A nanobody against ribosomal protein bS20

How can a protein grip a helical surface where acidic and basic side chains surround a small nonpolar patch? It has to cover that patch while giving the nearby charges acceptable partners. That was the problem posed by this site on the small ribosomal subunit protein bS20 from an Acidimicrobiia bacterium.

The target sequence was: MPHTKSQEKRDRQAIANRGRNRAIRSELKTRTRHVEEAAASGDREAAEQALRIAQKRTDQAVAKGVLKKNTANRRKAKLERLVSSL

The starting nanobody, 121 residues long, was: QVQLQESGGGLEQPGGSLRLSCATSGVSGSIYMTGWYRQAPGKQRELVATFLKGVRIIYADFVEGRFTISRDNAKNTVYLQMNGLRPEDTAVYYCHAALYSEETETFEWYWGQGTQVTVSS

Backbone model:
């Protein structure tokens, strides 16, 4: 008979991993939104501060395997260009 | 050639309403932001409301629920419904668009000519 304890452990770990990855993606959305909102308001200093945080969180998401490096680089570069266009 | 054409400004009483329109033409990139800024005499231009990346909306704090931004994508037109007007809303209102070009990897900001809104008792 299959081991129900092993299946239960895999199920719990899968749920936890999905939750962690979702939280990381949600954090990236939030940090990106803060950059965009500060840029829209014309507050260059706030936009630069928000950009530093967004870059850090994006790099952390790559390190955790949630986001591919090339995707992260494109996203960071686009936000940098937005802030510098102010 | 990107062109933004505002209309709908005018003179109103406090508590009155106006609806601004902005028609956009000549867009060859993706619209990243489009909406409304205003500039009162002697002040810097400030955000009123904008769409961000299609459907997300940002309002300035001073709007306090009195203004509503909307759009008609078939007409390439963005609207600002202004209710509960106050004398401090007196300004030139500018339509804007920020476009992102994937080809040049740059943001370009475009502005209309502006439409005057005057609120006086």
């Amino acid at each position: 008979m299959p081991h129900t304890k092993s299946q239960e452990k895999r199920d719990r770990q899968a749920i936890a991993n999905r939750g962690r990855n979702r939280a990381i993606r949600s954090e990236l959305k939030t940090r990106t939104r803060h950059v965009e909102e500060a840029a829209a308001s014309g507050d260059r200093e706030a936009a630069e501060q928000a950009l530093r945080i967004a870059q850090k969180r994006t790099d952390q998401a790559v390190a955790k395997g949630v986001l591919k490096k090339n995707t992260a680089n494109r996203r960071k570069a686009k936000l940098e260009r937005l802030v510098s266009s102010l | 050639q990107v062109q933004l054409q505002e209309s709908g400004g005018g003179l109103e009483q406090p508590g009155g309403s106006l609806r601004l329109s902005c028609a956009t033409s000549g867009v060859s990139g993706s619209i990243y932001m489009t909406g409304w800024y205003r500039q009162a005499p002697g002040k810097q231009r400030e955000l009123v409301a904008t769409f961000l990346k299609g459907v997300r909306i940002i309002y300035a704090d001073f709007v306090e629920g009195r203004f509503t931004i909307s759009r008609d994508n078939a007409k390439n037109t963005v609207y600002l419904q202004m209710n509960g007007l106050r004398p401090e809303d007196t300004a030139v209102y500018y339509c804007h668009a920020a476009l992102y070009s994937e080809e040049t990897e740059t943001f370009e900001w475009y502005w209309g000519q502006g439409t005057q809104v005057t609120v006086s008792s």

Numbering runs sequentially along each chain, without an antibody numbering scheme. Every structure and every shift in binding described here was computed, and none was confirmed by measurement.

One target helix presented R33, E36, E37, A39, A40 and S41, and another presented K78, R81, L82 and S85. The binder's CDR2 faced the first, CDR3 faced the second, and CDR1 spanned both. Each design was made from the best one so far, which I will call the template.

We begin with T50->H and F107->H. The binder's T50, in CDR2, grazed target A40, while F107, in CDR3, rested against target K78, R81 and L82. The pair was predicted to destabilize the complex severely, and no reliable pose emerged. Crowding near A40 or added polarity beside L82 could have been responsible.

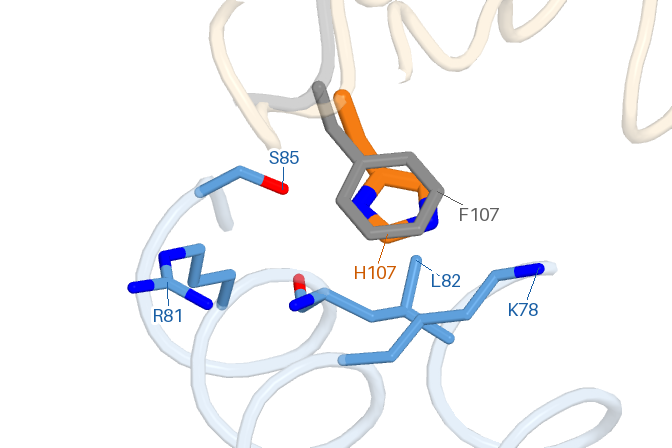
F107->H beside target K78, R81, L82 and S85, with the old side chain gray, the new one orange and target residues blue. Throughout, dashed lines are the polar contacts of just the one model drawn; only those that persist from model to model count as bonds in the text.

Next came Y32->W, L52->I and E102->L. In CDR1, Y32 hydrogen-bonded to target E36 and lay against it, K78 and L82. L52 in CDR2 touched E36, and E102 in CDR3 brushed K78. This sequence bound about as tightly as the template in the prediction, and was set aside. Tryptophan kept E36 and L82 but lost the hydrogen bond and K78, isoleucine still met E36, and L102 had no lasting contact. A new salt bridge from binder R56 to E36 may have offset the losses.

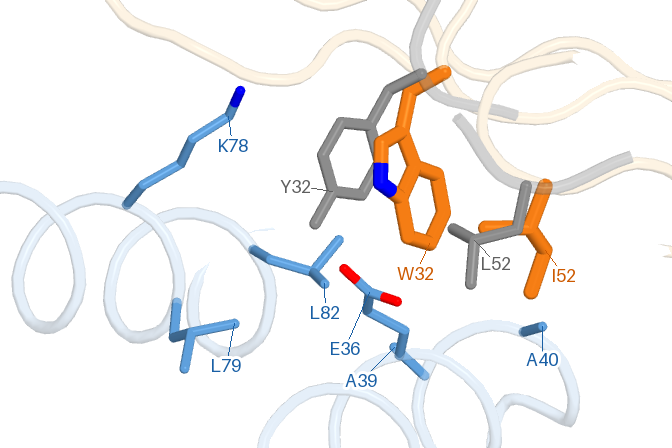
Y32->W and L52->I near target E36, A40, K78 and L82.

Another design combined Y32->F, removing the hydroxyl from the tyrosine bonded to target E36, with W109->E, replacing a CDR3 tryptophan hydrogen-bonded to target S85. This binder was predicted to bind far more weakly than the template. It had no dependable pose, so I can only suggest that giving up both hydrogen-bond donors and a large ring was too costly.

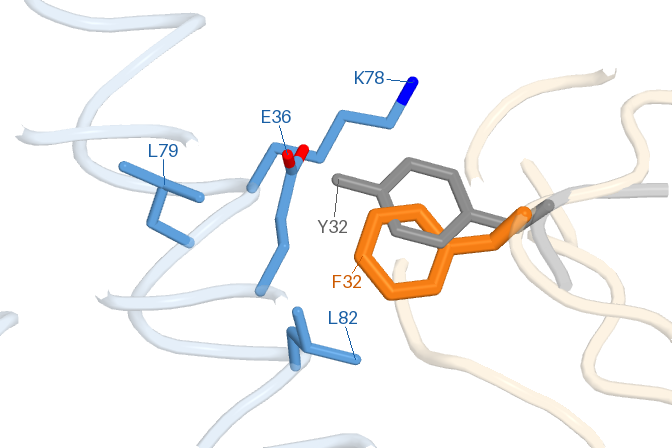
Y32->F, overlaid on the template's pose, near target E36, K78 and L82.

The changes I58->L and F107->H involved a CDR2 isoleucine lying against target E37 and the ring on target K78, R81 and L82. Together they decreased the predicted affinity. Leucine still met E37, and histidine kept all three neighbors, even adding a hydrogen bond to the L82 backbone. However, binder Y32 lost K78, and framework L47 lost target A40. Perhaps a smaller, more polar ring suited this spot less well.

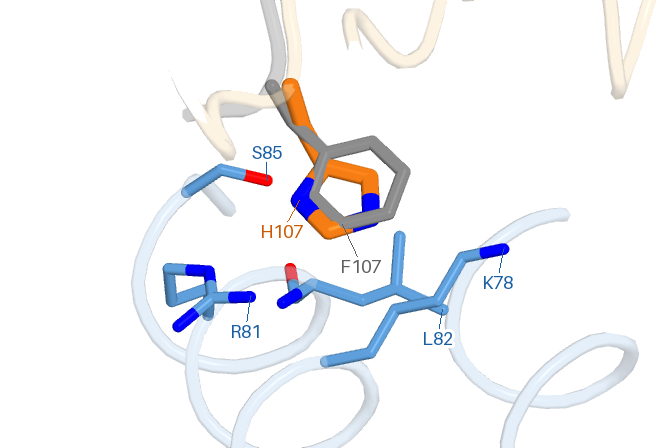
F107->H among target K78, R81, L82 and S85.

Now consider I58->L alone, again at the contact with target E37. Relative to the template, the computed affinity was neither raised nor lowered, and the change was not kept. Leucine held the contact, binder R56 switched its salt bridge from E37 to E36, and binder L47 and L52 each lost a contact. This pointed to histidine as the likely liability in the previous design.

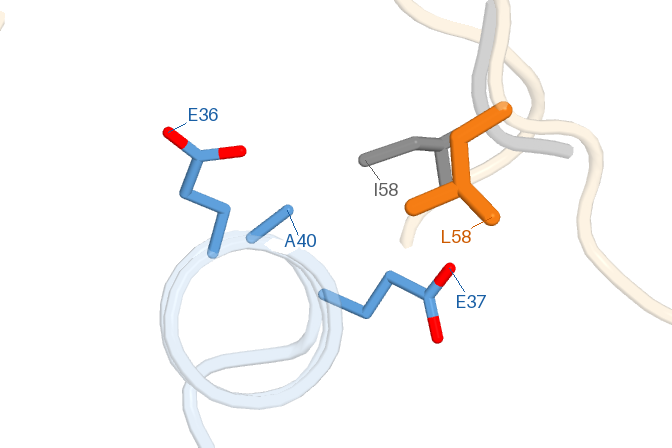
I58->L beside target E36, E37 and A40.

Then came Y32->N, R56->Y and W109->S. Y32 and W109 supplied the hydrogen bonds to target E36 and S85, while R56, in CDR2, paired with target E37 but sat near the like charge of target R33. It seemed from the prediction that this variant bound far less strongly than the template. No convincing pose was found. Any relief of repulsion was presumably outweighed by losing a salt bridge and two large rings.

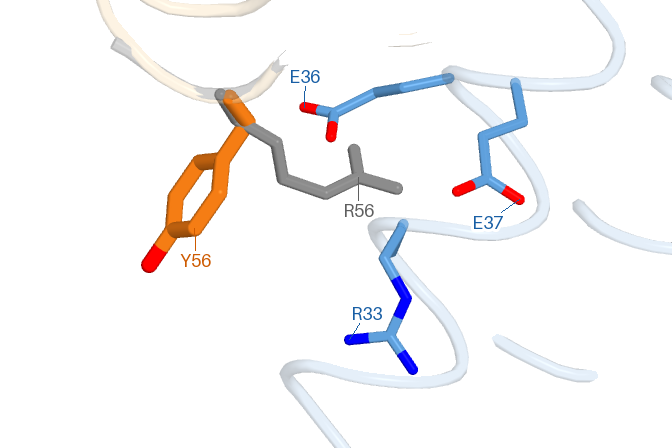
R56->Y, overlaid on the template's pose, near target R33, E36 and E37.

Y32->R and R56->K placed basic side chains where the binder touched target E36, K78 and L82, and target R33 and E37, respectively. The predicted outcome was a less stable complex. R32 found no steady partner, and K56 touched only R33, without the salt bridge. Positive charge near the glutamates was evidently not enough, perhaps because target K78 and R33 stood close by.

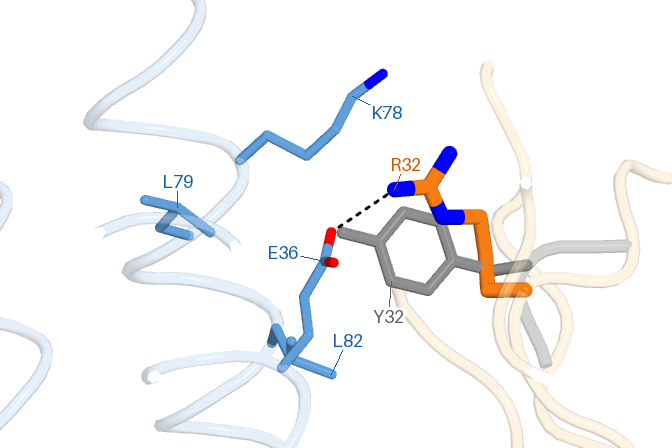
Y32->R near target E36, K78 and L82.

Within CDR3, Y100->E, F107->Y and W109->L altered the residues touching target K78, the K78, R81 and L82 cluster, and S85, in that order. The sequence containing them was predicted to bind much more loosely, with no trustworthy pose. Glutamate might have paired with K78, but disturbing three aromatic contacts probably cost more.

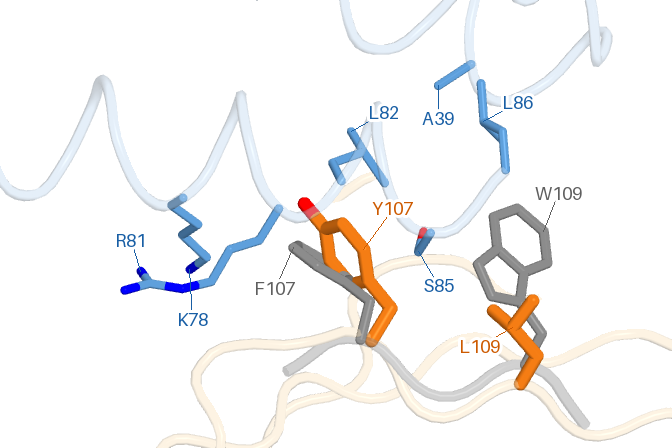
F107->Y and W109->L, overlaid on the template's pose, near target K78, R81, L82, S85 and L86.

A98->V enlarged a CDR3 residue that had no steady contact with the target. This binder was computed to bind more strongly, and it became the template. Valine made no steady contact either, and binder Y32 lost its touch on target K78, so the contacts did not explain the gain. Valine may have helped support the loop from within.

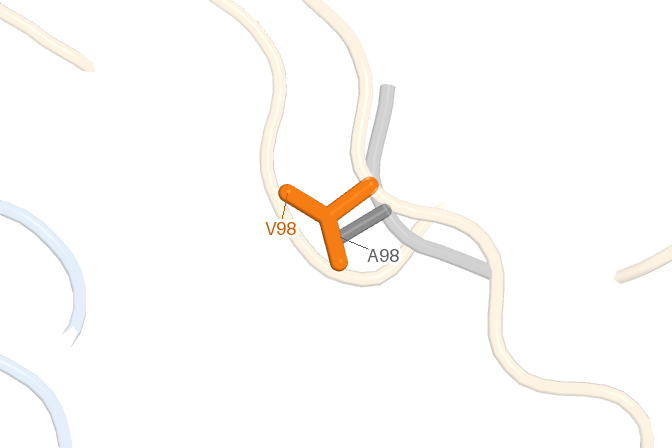
A98->V, with no target residue close enough to be drawn.

With V98 in place, the next changes were L52->H, I58->H and F107->I, at residues touching target E36, E37, and the cluster around L82, respectively. They sharply decreased the predicted affinity, and the model could not place the binder reliably. Histidines, mostly uncharged at neutral pH, may have offered the glutamates little, and isoleucine lacked the flat face of phenylalanine.

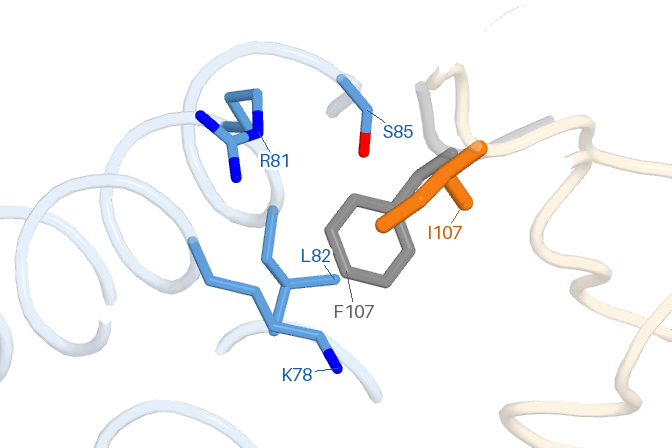
F107->I, overlaid on the template's pose, near target K78, R81, L82 and S85.

Consider Y32->M, R56->P and I58->L. In this template, Y32 met target E36 and L82, R56 lay against target R33, and I58 against target E37. The predicted affinity was lowered. Methionine and proline only grazed E36 and R33, respectively, while leucine kept E37. Binder L52 lost contact with E36, and binder K53 lost its salt bridge to it. That glutamate was left poorly partnered, a plausible reason for the decline.

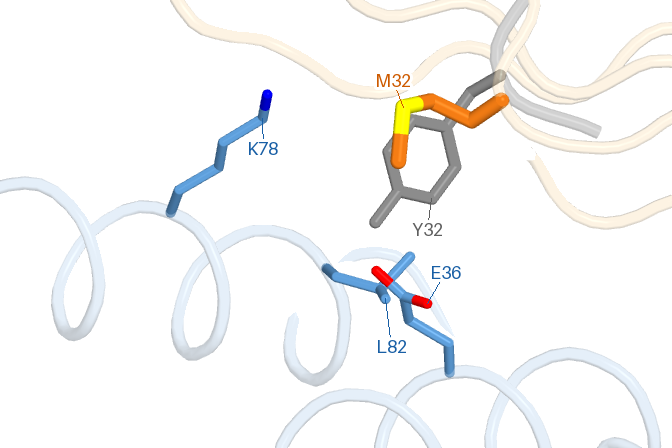
Y32->M near target E36, K78 and L82.

T50->S and L52->F changed two CDR2 residues, one skimming target A40 and the other resting on target E36. This variant seemed, by computation, to bind about as strongly as the template, which stayed. Serine drew away from the target, while phenylalanine reached both E36 and A40. There was apparently room for a ring here, though the pair brought no net benefit.

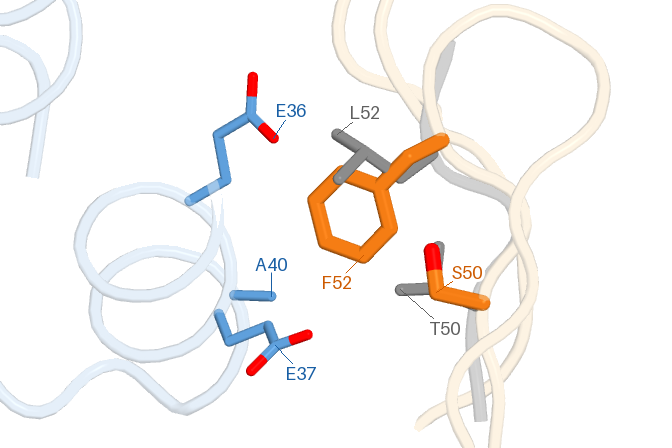
L52->F and T50->S near target E36, E37 and A40.

Y32->S, I58->T and Y100->N introduced small polar side chains. Y32 had touched target E36 and L82, I58 had touched E37, and Y100 had lain on K78 while hydrogen-bonding to R81. The complex was predicted to be greatly destabilized. Serine had no lasting contact, threonine and asparagine made only glancing ones, and binder E105 lost its salt bridge to R81, although binder M33 gained L82. The replacements were probably too short.

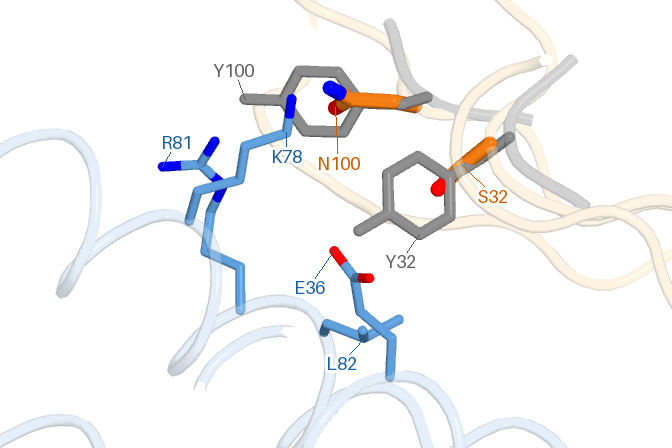
Y100->N and Y32->S near target E36, K78, R81 and L82.

Y100->G and F107->L both acted on CDR3 rings that met target K78 and R81, with F107 also covering L82. This sequence bound far more loosely in the model, which gave no credible pose. Lysine and arginine have long hydrocarbon stems that lie well against rings, and leucine and glycine likely could not replace that surface.

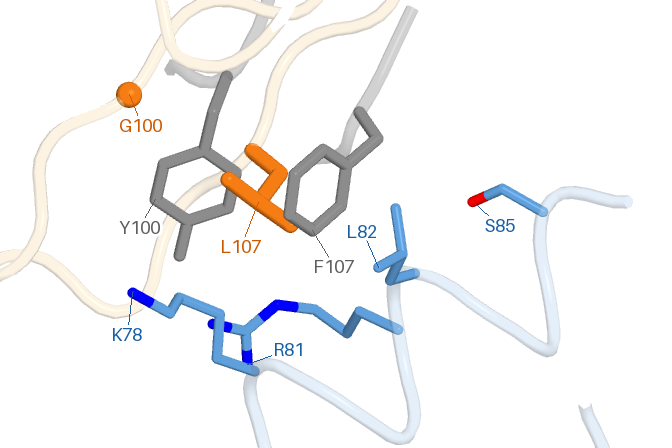
F107->L and Y100->G near target K78, R81, L82 and S85.

We turn to M33->F, I58->K and E103->D. M33, in CDR1, lay against target A40, I58 touched target E37, and E103, in CDR3, had no steady partner. This binder was predicted to bind more strongly, and all three changes entered the template. F33 spread over E36, A39, A40 and L82, whereas K58 just brushed S41 and D103 stayed clear. Binder Y32 lost L82, and binder L52 slackened on E36. A ring bridging both helices was the most visible explanation, though no design isolated it.

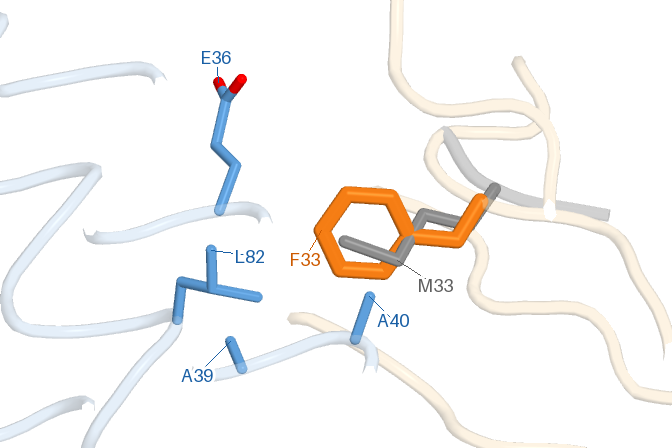
M33->F among target E36, A39, A40 and L82.

Next were Y32->T, L52->M and Y100->T. Here Y32 met target E36 and K78, L52 lightly touched E36, E37 and A40, and Y100 met K78 and R81. The changes greatly decreased the predicted affinity. Methionine settled against E37 and A40, but neither threonine held the target, the pose shifted, and binder F33 lost E36. The two tyrosines may have been holding the binder in register.

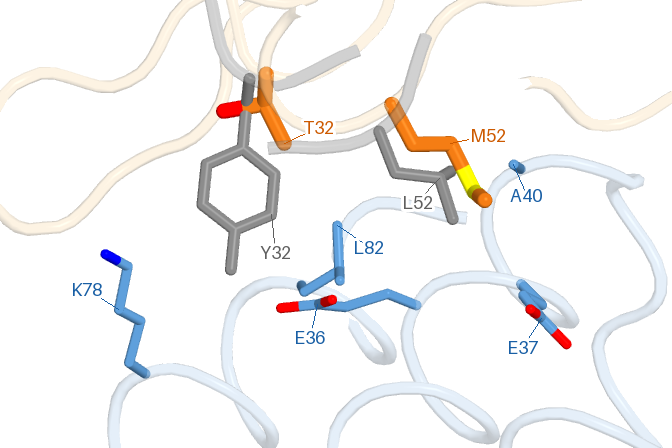
L52->M and Y32->T near target E36, E37, A40, K78 and L82.

Now consider L52->I and V55->T in CDR2, where L52 only skimmed target E36, E37 and A40, and V55 had no steady contact. The predicted affinity was raised, and both changes were kept. Isoleucine nestled against all three residues, while T55 stayed off the target. Binder L47 gained contact with A40, and binder K53 with E36. L52->I had appeared earlier in a neutral design, so any benefit may have depended on its new neighbors or on T55.

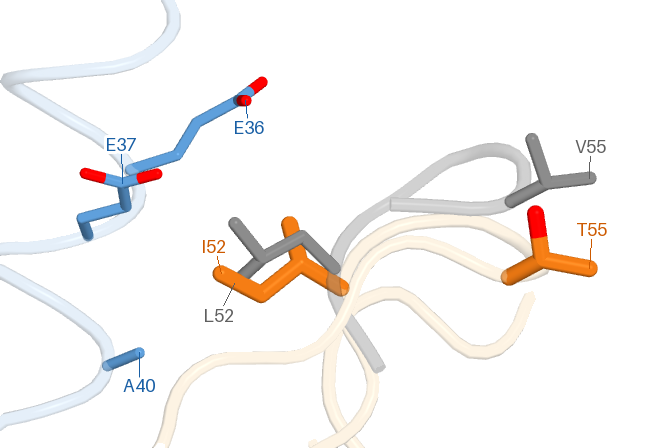
L52->I and V55->T near target E36, E37 and A40.

That design was the best overall. It carried M33->F, L52->I, V55->T, I58->K, A98->V and E103->D, and was predicted to bind far better than the starting nanobody, with a confidently modelled interface.

Its sequence was: QVQLQESGGGLEQPGGSLRLSCATSGVSGSIYFTGWYRQAPGKQRELVATFIKGTRIKYADFVEGRFTISRDNAKNTVYLQMNGLRPEDTAVYYCHAVLYSEDTETFEWYWGQGTQVTVSS

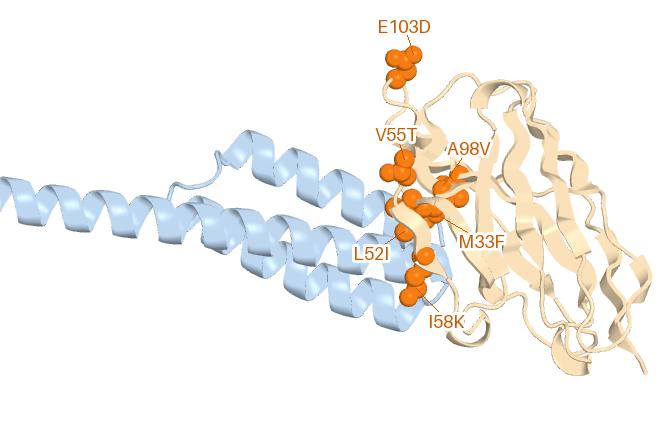
The final complex, with the target pale blue, the binder pale orange and side chains that differ from the start as orange spheres.

So what did this target want? The predictions favored nonpolar cover over target A39, A40 and L82, supplied by binder F33, with I52 and L47 also meeting A40. They favored a large aromatic at binder position 32, with tyrosine hydrogen-bonding to target E36, which also paired with binder K53 and R56. Framework Y37 bonded to the backbone of target A40 and G42. On the other helix, they favored rings at binder positions 100, 107 and 109 along target K78, R81, L82 and S85, with binder E105 pairing with R81. Valine was preferred to alanine at binder position 98, and position 58 accepted isoleucine, leucine or lysine.

The predictions argued against histidine at 107 and against trading the interface rings for small, aliphatic or charged side chains. Those trades always came with other changes, so the warning is firmer for the aromatic group than for any one member.